Designing a minibinder against a DUF806 family protein

A phenylalanine on a surface loop, with a methionine beside it, marks this site on a DUF806 family protein. Around it lie the target's N-terminus, the face of a sheet and a proline-bearing loop. The binder covers the site with two helices and their connecting loop. All structures and binding changes here are computed by a model, not measured.

Target: MATKAAELAMLLQDNVDKFEGLSANHIHAFMIPQDDTSTDVPILVINEVPMKSRSYANNTPLTELSRIQITYYCPPTYEGDIEGLARSVETFLLPEGYALYSDAGWAMTPDSQNITNTYKFNYIKDLLD

Starting binder: QSYFEEEYELYREYLEENFDLMFEEYLEFYPGENEGLSEEEKRRKFEEEYLQFKMRIIAAEAQ

Computed backbone of the complex, before any changes:
Amino acid sequence: MATKAAELAMLLQDNVDKFEGLSANHIHAFMIPQDDTSTDVPILVINEVPMKSRSYANNTPLTELSRIQITYYCPPTYEGDIEGLARSVETFLLPEGYALYSDAGWAMTPDSQNITNTYKFNYIKDLLD
Amino acid sequence: QSYFEEEYELYREYLEENFDLMFEEYLEFYPGENEGLSEEEKRRKFEEEYLQFKMRIIAAEAQ
């Protein structure tokens, strides 16, 4: 019914009390909406990662996985541990079937000086069995 | 072919294939974002913001 990105965003929103420094109003799907004007707390944006790559071996995907990413935007004034927050989300998501496969590395955005990173996950729908 | 062009085209194609579902979810998530906009303006705004955000992600990963 819903996209995987929307499902993950709602899952994190519903469990936001498990994550220090995060609020449901700052967990989004697709992009950062213009009405999220907060500049002092982390913002998370969830998106699907298109599965088609430059090359696959054979005609079959290696697994029947969905890929999803979480992009973190952390304001420079945030005094908490943004990497610790990102790792707590990762740890929470593993039993939900999301396995991290990529951590792009923290970098500063040139226009807002936010610190950003993207974590990418494979969703393996049979892991929960 | 360049990394940016290939990755951007994947997101553009994904959006095209899934536009109606994603747009409906966008409107549900962000009802206040689109006050006063026509239906066509809402669609264009969603598409532009989605793709602009993807360009930022792709650029950050290339660094």
């Amino acid at each position: 019914m819903a996209t995987k990105a929307a499902e993950l965003a709602m899952l994190l929103q519903d469990n936001v009390d498990k994550f220090e420094g995060l609020s449901a109003n700052h967990i989004h799907a697709f992009m950062i909406p213009q009405d999220d004007t907060s500049t002092d707390v982390p913002i998370l944006v969830i998106n699907e990662v298109p599965m088609k790559s430059r090359s696959y071996a054979n005609n079959t995907p290696l697994t029947e996985l969905s890929r999803i990413q979480i992009t973190y935007y952390c304001p420079p004034t945030y005094e908490g541990d943004i990497e610790g927050l990102a790792r707590s989300v990762e740890t929470f998501l593993l039993p939900e079937g999301y396995a991290l496969y990529s951590d792009a590395g923290w970098a500063m955005t040139p226009d807002s000086q936010n610190i950003t990173n993207t974590y990418k996950f494979n969703y393996i729908k049979d892991l929960l069995d | 072919q360049s990394y940016f062009e290939e990755e951007y085209e994947l997101y553009r194609e994904y959006l095209e294939e899934n536009f109606d579902l994603m747009f409906e979810e966008y409107l549900e998530f962000y009802p206040g974002e689109n006050e006063g906009l026509s239906e066509e303006e809402k669609r264009r705004k969603f598409e532009e913001e989605y793709l602009q955000f993807k360009m930022r992600i792709i650029a950050a990963e290339a660094q």

Mutations always refer to the binder. Each mutant is made from, and compared with, the best design so far, called the baseline.

In the binder's first helix, F29 rests against target A6, M10 and A29. In its second, F53 covers target M31, I32, V45 and Y73. Would F29L+F53W bind better or worse than the baseline?

Prediction: neither, about the same. L29 trades its partners for target F30, and W53 keeps all but V45. Both positions seem to tolerate another hydrophobic shape.

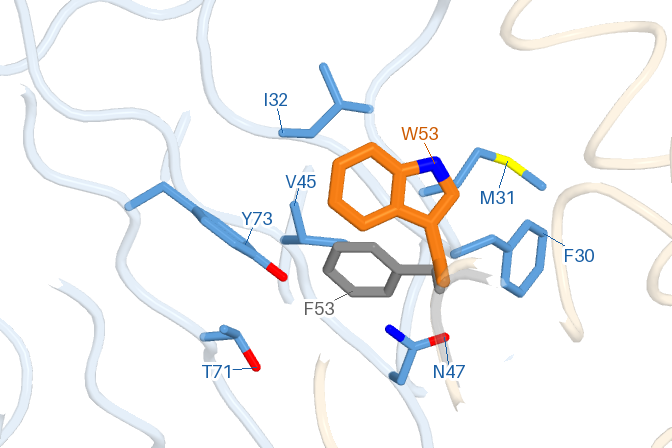
F53W near target M31, I32, V45 and Y73, with the old side chain gray, the new one orange and target residues blue. Each close-up shows one of several predicted models, with close polar atoms joined by dashes; a bond that most other predictions lack is treated as absent in the text.

L21 and Y26, both in the first helix, touch target T3 and M31 respectively. Is L21E+Y26A a help, a hindrance or neither?

Prediction: a hindrance. E21 still reaches target T3, while A26 meets F30 instead of M31. Losing the ring over the methionine is a plausible cost, though the mutations are not separated.

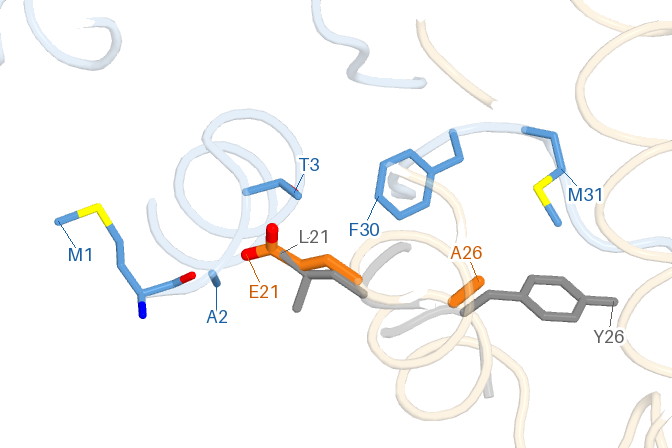
L21E+Y26A beside target T3, F30 and M31.

Loop residue E33 lies against target P33 and Q34 and hydrogen-bonds to the backbone of Q34 and D35, despite D35's like charge. E61, in the second helix, forms a salt bridge with target K120. Does E33K+E61M hurt binding?

Prediction: yes, it hurts, and no reliable pose emerges. Lysine cannot accept backbone hydrogen bonds and methionine cannot form a salt bridge, so either loss could outweigh the relief of repulsion.

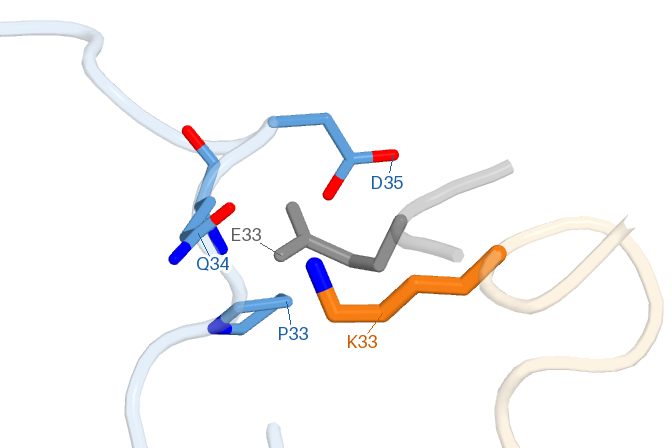
E33K with target P33, Q34 and D35.

L21 touches target T3, and F29 covers the patch at target A6 and M10. Does L21I+F29S undermine what the baseline does well?

Prediction: yes, severely, and the binder's placement becomes uncertain. A small polar serine probably suits this greasy patch poorly, though the branched isoleucine may also strain the helix.

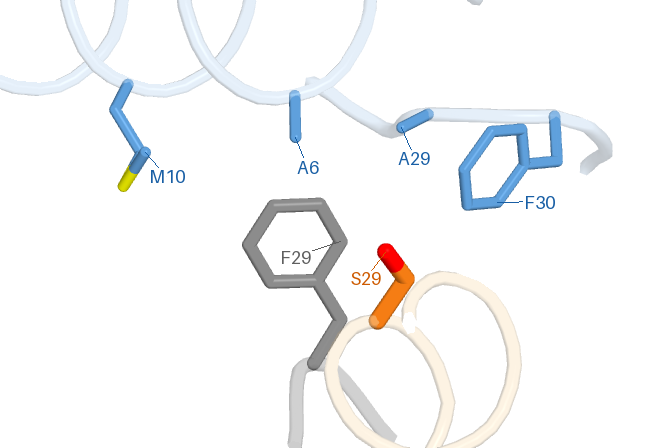
F29S laid onto the earlier design's pose, near target A6, M10 and A29.

With the same starting contacts at L21 and F29, does binding go up, down or stay flat after L21R+F29K?

Prediction: far down, again without a trustworthy pose. Positive charges replace hydrophobic side chains along a largely nonpolar surface, which may explain it, but the blame cannot be divided.

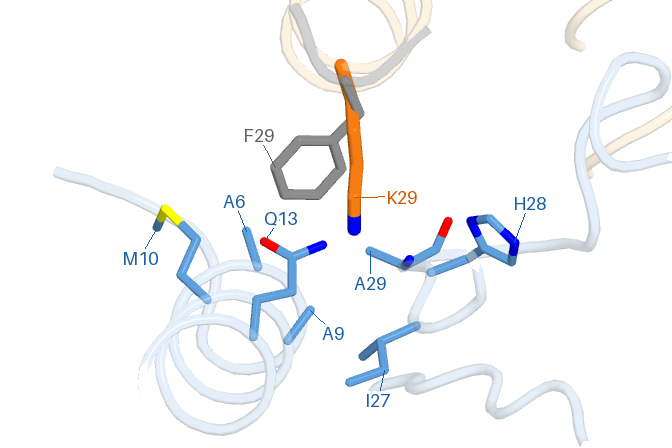
F29K laid onto the earlier design's pose, near target A6, A9, M10 and A29.

E28, in the first helix, has no lasting target contact. K54, in the second, hydrogen-bonds to target N47 and the backbone of F30. Would E28K+K54N bind better or worse?

Prediction: better, and it becomes the baseline. K28 makes no lasting contact either, and N54 only grazes target F30, N47 and Q69. Nearby, binder R56 gains a salt bridge to target D111, I57 meets T71, and E61 leaves K120 for A104. The second helix may settle more comfortably, but neither mutation can be credited alone.

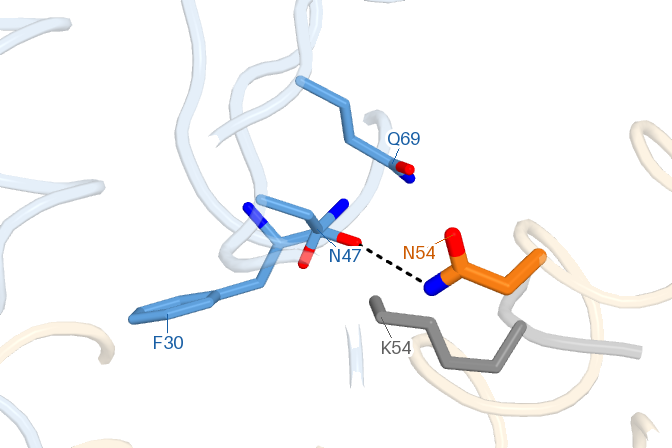
K54N with target F30, N47 and Q69.

In this baseline, E25 of the first helix rests against target A2, A6 and F30. What is the verdict on E25D: help, hindrance or neither?

Prediction: a help, and it is carried forward. D25 keeps those partners, adds target M1, and hydrogen-bonds to the T3 side chain and the backbone of A2 and T3. Binder K28 and F29 now touch target M1 too. The shorter side chain likely positions its carboxylate to cap the start of the target's helix.

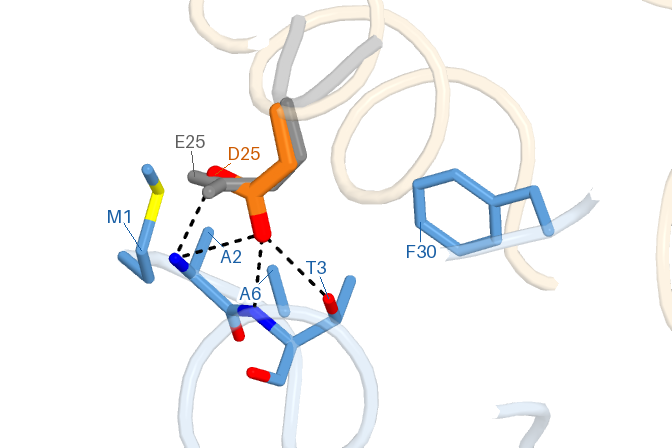
E25D among target M1, A2, T3, A6 and F30.

Loop residue P31 makes no consistent target contact, while F53 now covers target M31, I32, V45 and T71. Does P31A+F53H hurt binding?

Prediction: yes, badly, leaving no dependable pose. Histidine brings polarity to a hydrophobic patch, and removing proline may loosen the binder's loop. Either could contribute.

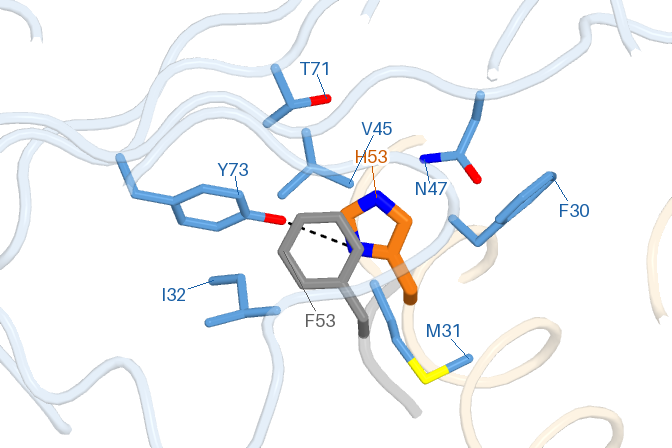
F53H near target M31, I32, V45 and T71.

D25 hydrogen-bonds to target A2 and T3, and F46, in the second helix, lies on target F30 and M31. Does D25K+F46D undermine the baseline?

Prediction: yes, heavily, and the complex cannot be modelled with confidence. Lysine cannot accept the capping hydrogen bonds, and aspartate puts charge against hydrophobic residues, so both are suspects.

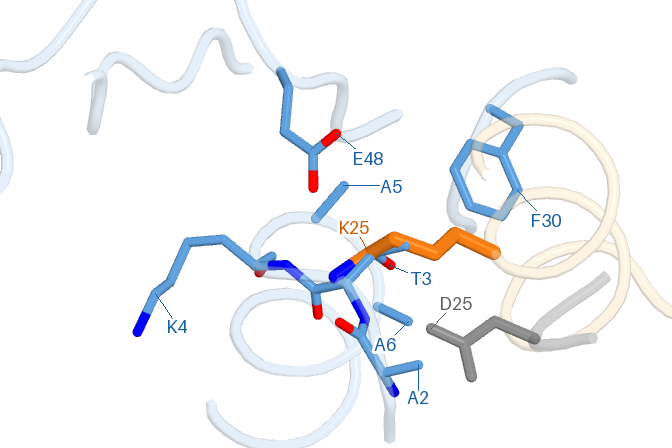
D25K laid onto the earlier design's pose, near target A2, T3, A6 and F30.

E49, in the second helix, touches target M31 and hydrogen-bonds to Q34. A turn away, F53 covers target M31, I32, V45 and T71. Up, down or flat after E49R+F53H?

Prediction: flat. R49 hydrogen-bonds to the backbone of target I32, and H53 to Y73, while both touch M31. These bonds may offset the lost hydrophobic contact. Histidine at 53 is therefore not always costly, which casts some suspicion on P31A earlier.

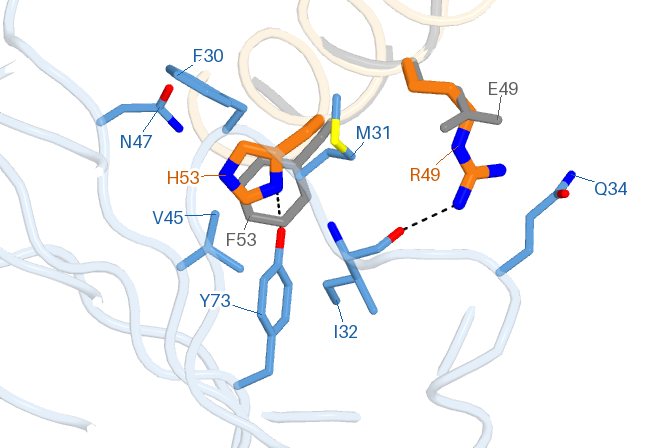
E49R+F53H with target M31, I32, Q34 and Y73.

Y11, in the first helix, lies against target P50 and hydrogen-bonds to Q69. Would Y11D bind better or worse?

Prediction: much worse. D11 hardly reaches target P50, and the bond to Q69 is gone. Aspartate probably lacks both the ring face that suits proline and the length to reach the glutamine.

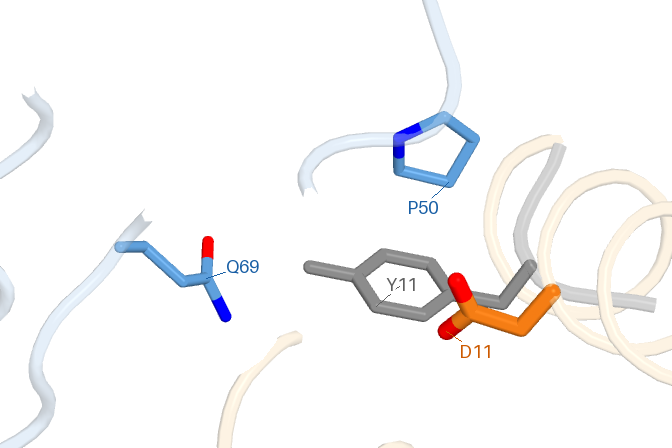
Y11D with target P50 and Q69.

F29 now contacts target M1, A6, A9, M10 and A29, and A60, in the second helix, touches target T109. Is F29L+A60H a help, a hindrance or neither?

Prediction: neither, really. L29 retains only target M1, while H60 adds P110 and T116. The changes may cancel, or each may matter little.

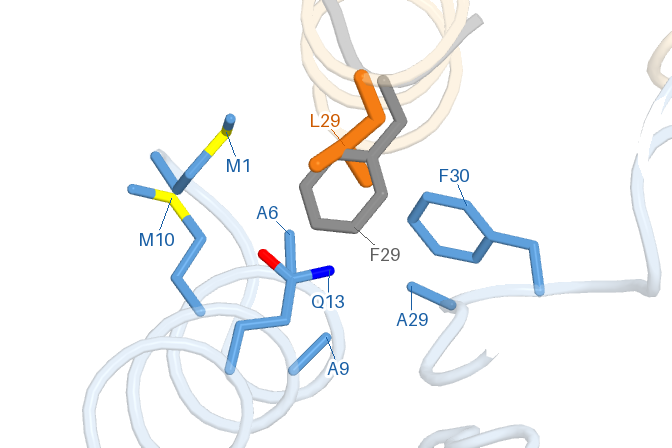
F29L near target M1, A6, A9, M10 and A29.

L21 now touches target A2, and D25 hydrogen-bonds to target A2 and T3. Does L21Y+D25H hurt binding?

Prediction: yes, it hurts. Y21 gains hydrogen bonds to target E48 and the backbone of A5 and A6, but H25 merely rests on A6 and F30. The tyrosine's new contacts apparently cannot replace the aspartate's cap.

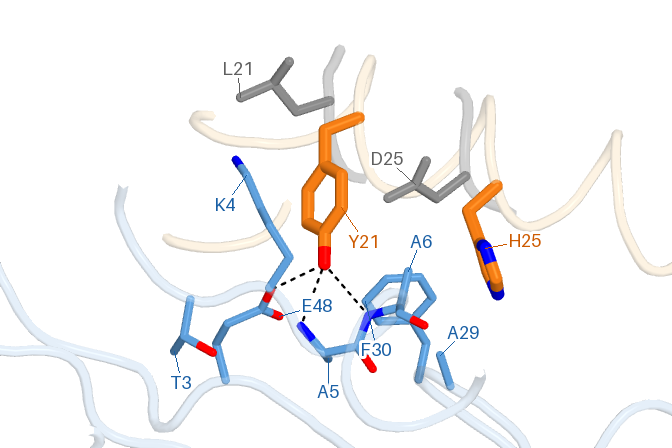
L21Y+D25H with target T3, A5, A6, F30 and E48.

I57, in the second helix, sits on target T71 and T116. Does I57Q undermine the baseline?

Prediction: no, it keeps pace. Q57 still touches target T71 and hydrogen-bonds to Y73, T116 and T118. This hydroxyl-rich face seems to accept either packing or polar bonds, with the bonds perhaps just repaying the water they displace.

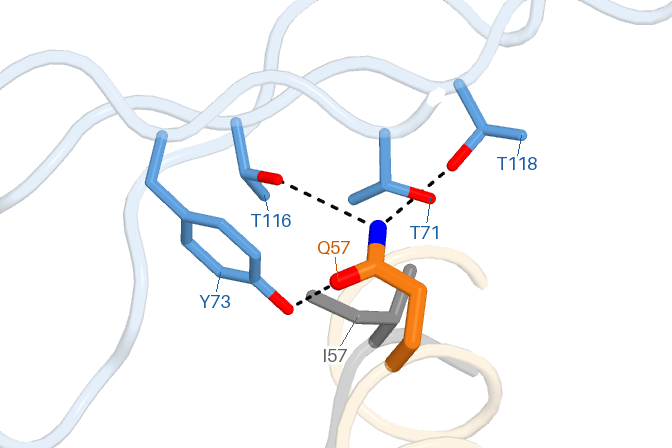
I57Q with target T71, Y73, T116 and T118.

Y14, in the first helix, lies against target E48 and P50 and hydrogen-bonds to E48. F29 spans the patch from target M1 to M10 and A29. Up, down or flat after Y14F+F29L?

Prediction: up, and both mutations enter the baseline. F14 keeps its packing without the hydrogen bond, L29 touches only target M1, and binder Y30 gains packing on target H28. The contacts do not readily explain the gain. Earlier F29L mutants were level, hinting at Y14F, but each carried another mutation.

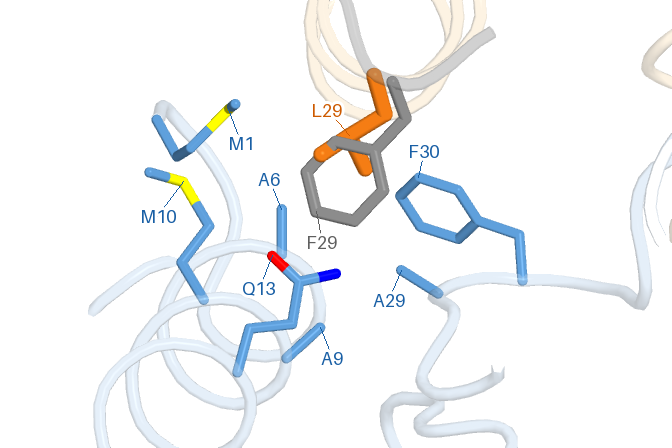
F29L beside target M1, A6, M10 and A29.

L21 touches target A2, while E49 touches target M31 and hydrogen-bonds to Q34. Would L21E+E49R bind better or worse?

Prediction: neither, about the same. E21 keeps target A2, and R49 again bonds to the backbone of target I32. Both positions seem tolerant, suggesting that Y26A was the costlier half of L21E+Y26A.

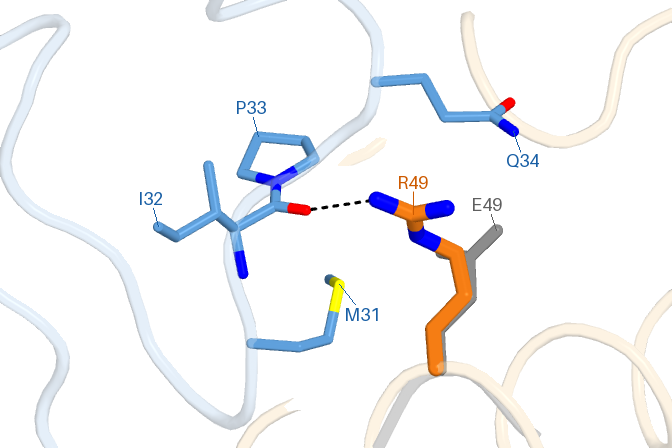
E49R with target M31, I32 and Q34.

Y11 still lies on target P50 and bonds to Q69. Is Y11S a help, a hindrance or neither?

Prediction: a hindrance. S11 only brushes target P50 and loses Q69. Since a neutral replacement also suffers, the missing tyrosine probably accounts for at least part of the loss with Y11D.

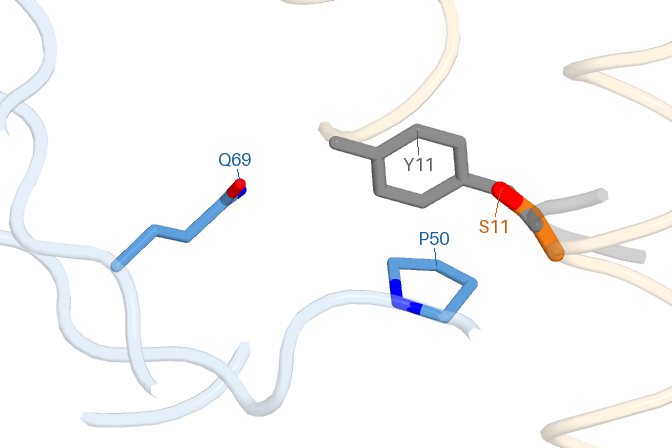
Y11S with target P50 and Q69.

F53 covers target M31, I32, V45 and T71, and A60 touches target T109. Does F53H+A60H hurt binding?

Prediction: yes, it hurts. H53 again bonds to target Y73 and gives up I32, while H60 only skims M108 and T116. Each mutation appeared in a level mutant before, so their effects may depend on the surrounding residues.

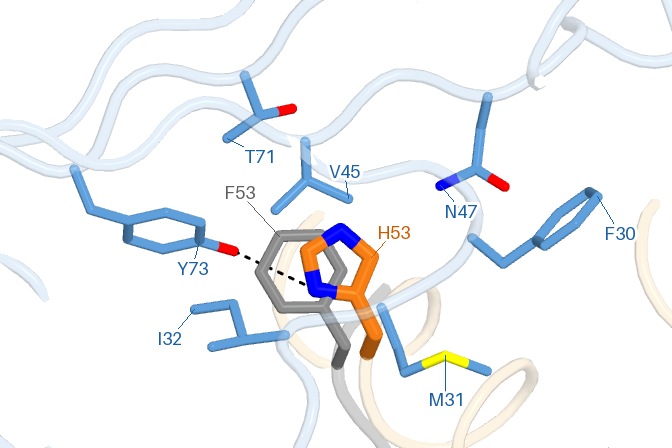
F53H near target M31, I32, V45 and Y73.

F14 rests on target E48 and P50, and N54 lightly touches target F30, N47 and Q69. Does F14Y+N54I undermine the baseline?

Prediction: no, it holds level, and the baseline stays. Y14 regains its bond to target E48, and I54 makes only glancing contact with N47 and Q69. Unless the effects cancel, the hydroxyl matters little, so credit for the Y14F+F29L gain remains unsettled.

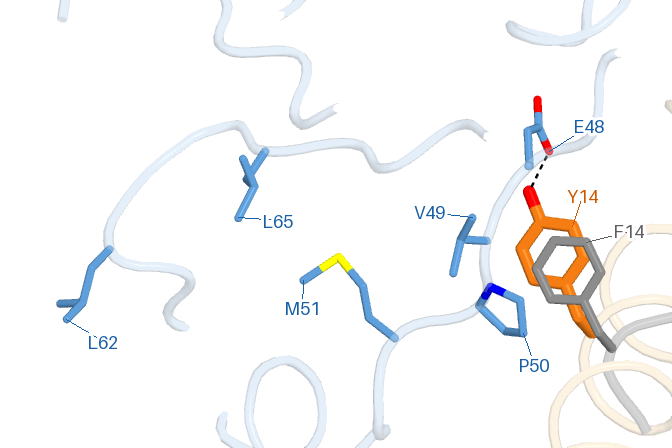
F14Y with target E48, V49 and P50.

The best design carries Y14F+E25D+E28K+F29L+K54N. It is predicted to bind far better than the starting binder, with a confidently modelled interface.

Final binder: QSYFEEEYELYREFLEENFDLMFEDYLKLYPGENEGLSEEEKRRKFEEEYLQFNMRIIAAEAQ

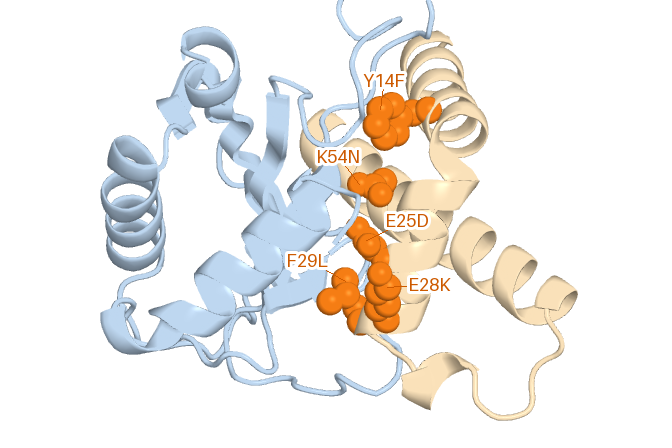
The final complex, with the target pale blue, the binder pale orange and side chains that differ from the start as orange spheres.

For this target, the predictions most clearly favor aspartate at binder position 25, bonding to target A2 and T3, and tyrosine at 11, reaching target P50 and Q69. On evidence from paired mutations, they also favor aromatic residues at 26 and 46 over target F30 and M31, an aromatic at 53 over target M31 and V45, and a hydrophobic residue such as leucine at 29. Position 14 takes either phenylalanine or tyrosine against target P50, while 49, 54 and 57 allow more variety. Lysine at 28 and asparagine at 54 are favored as a pair, and P31 and E33 are safer kept.

The predictions argue against short polar side chains at 11 and lysine or histidine at 25, and less directly against serine or lysine at 29 and aspartate at 46. Histidine at 53 is risky, and extra hydrogen bonds alone do not assure better predicted binding.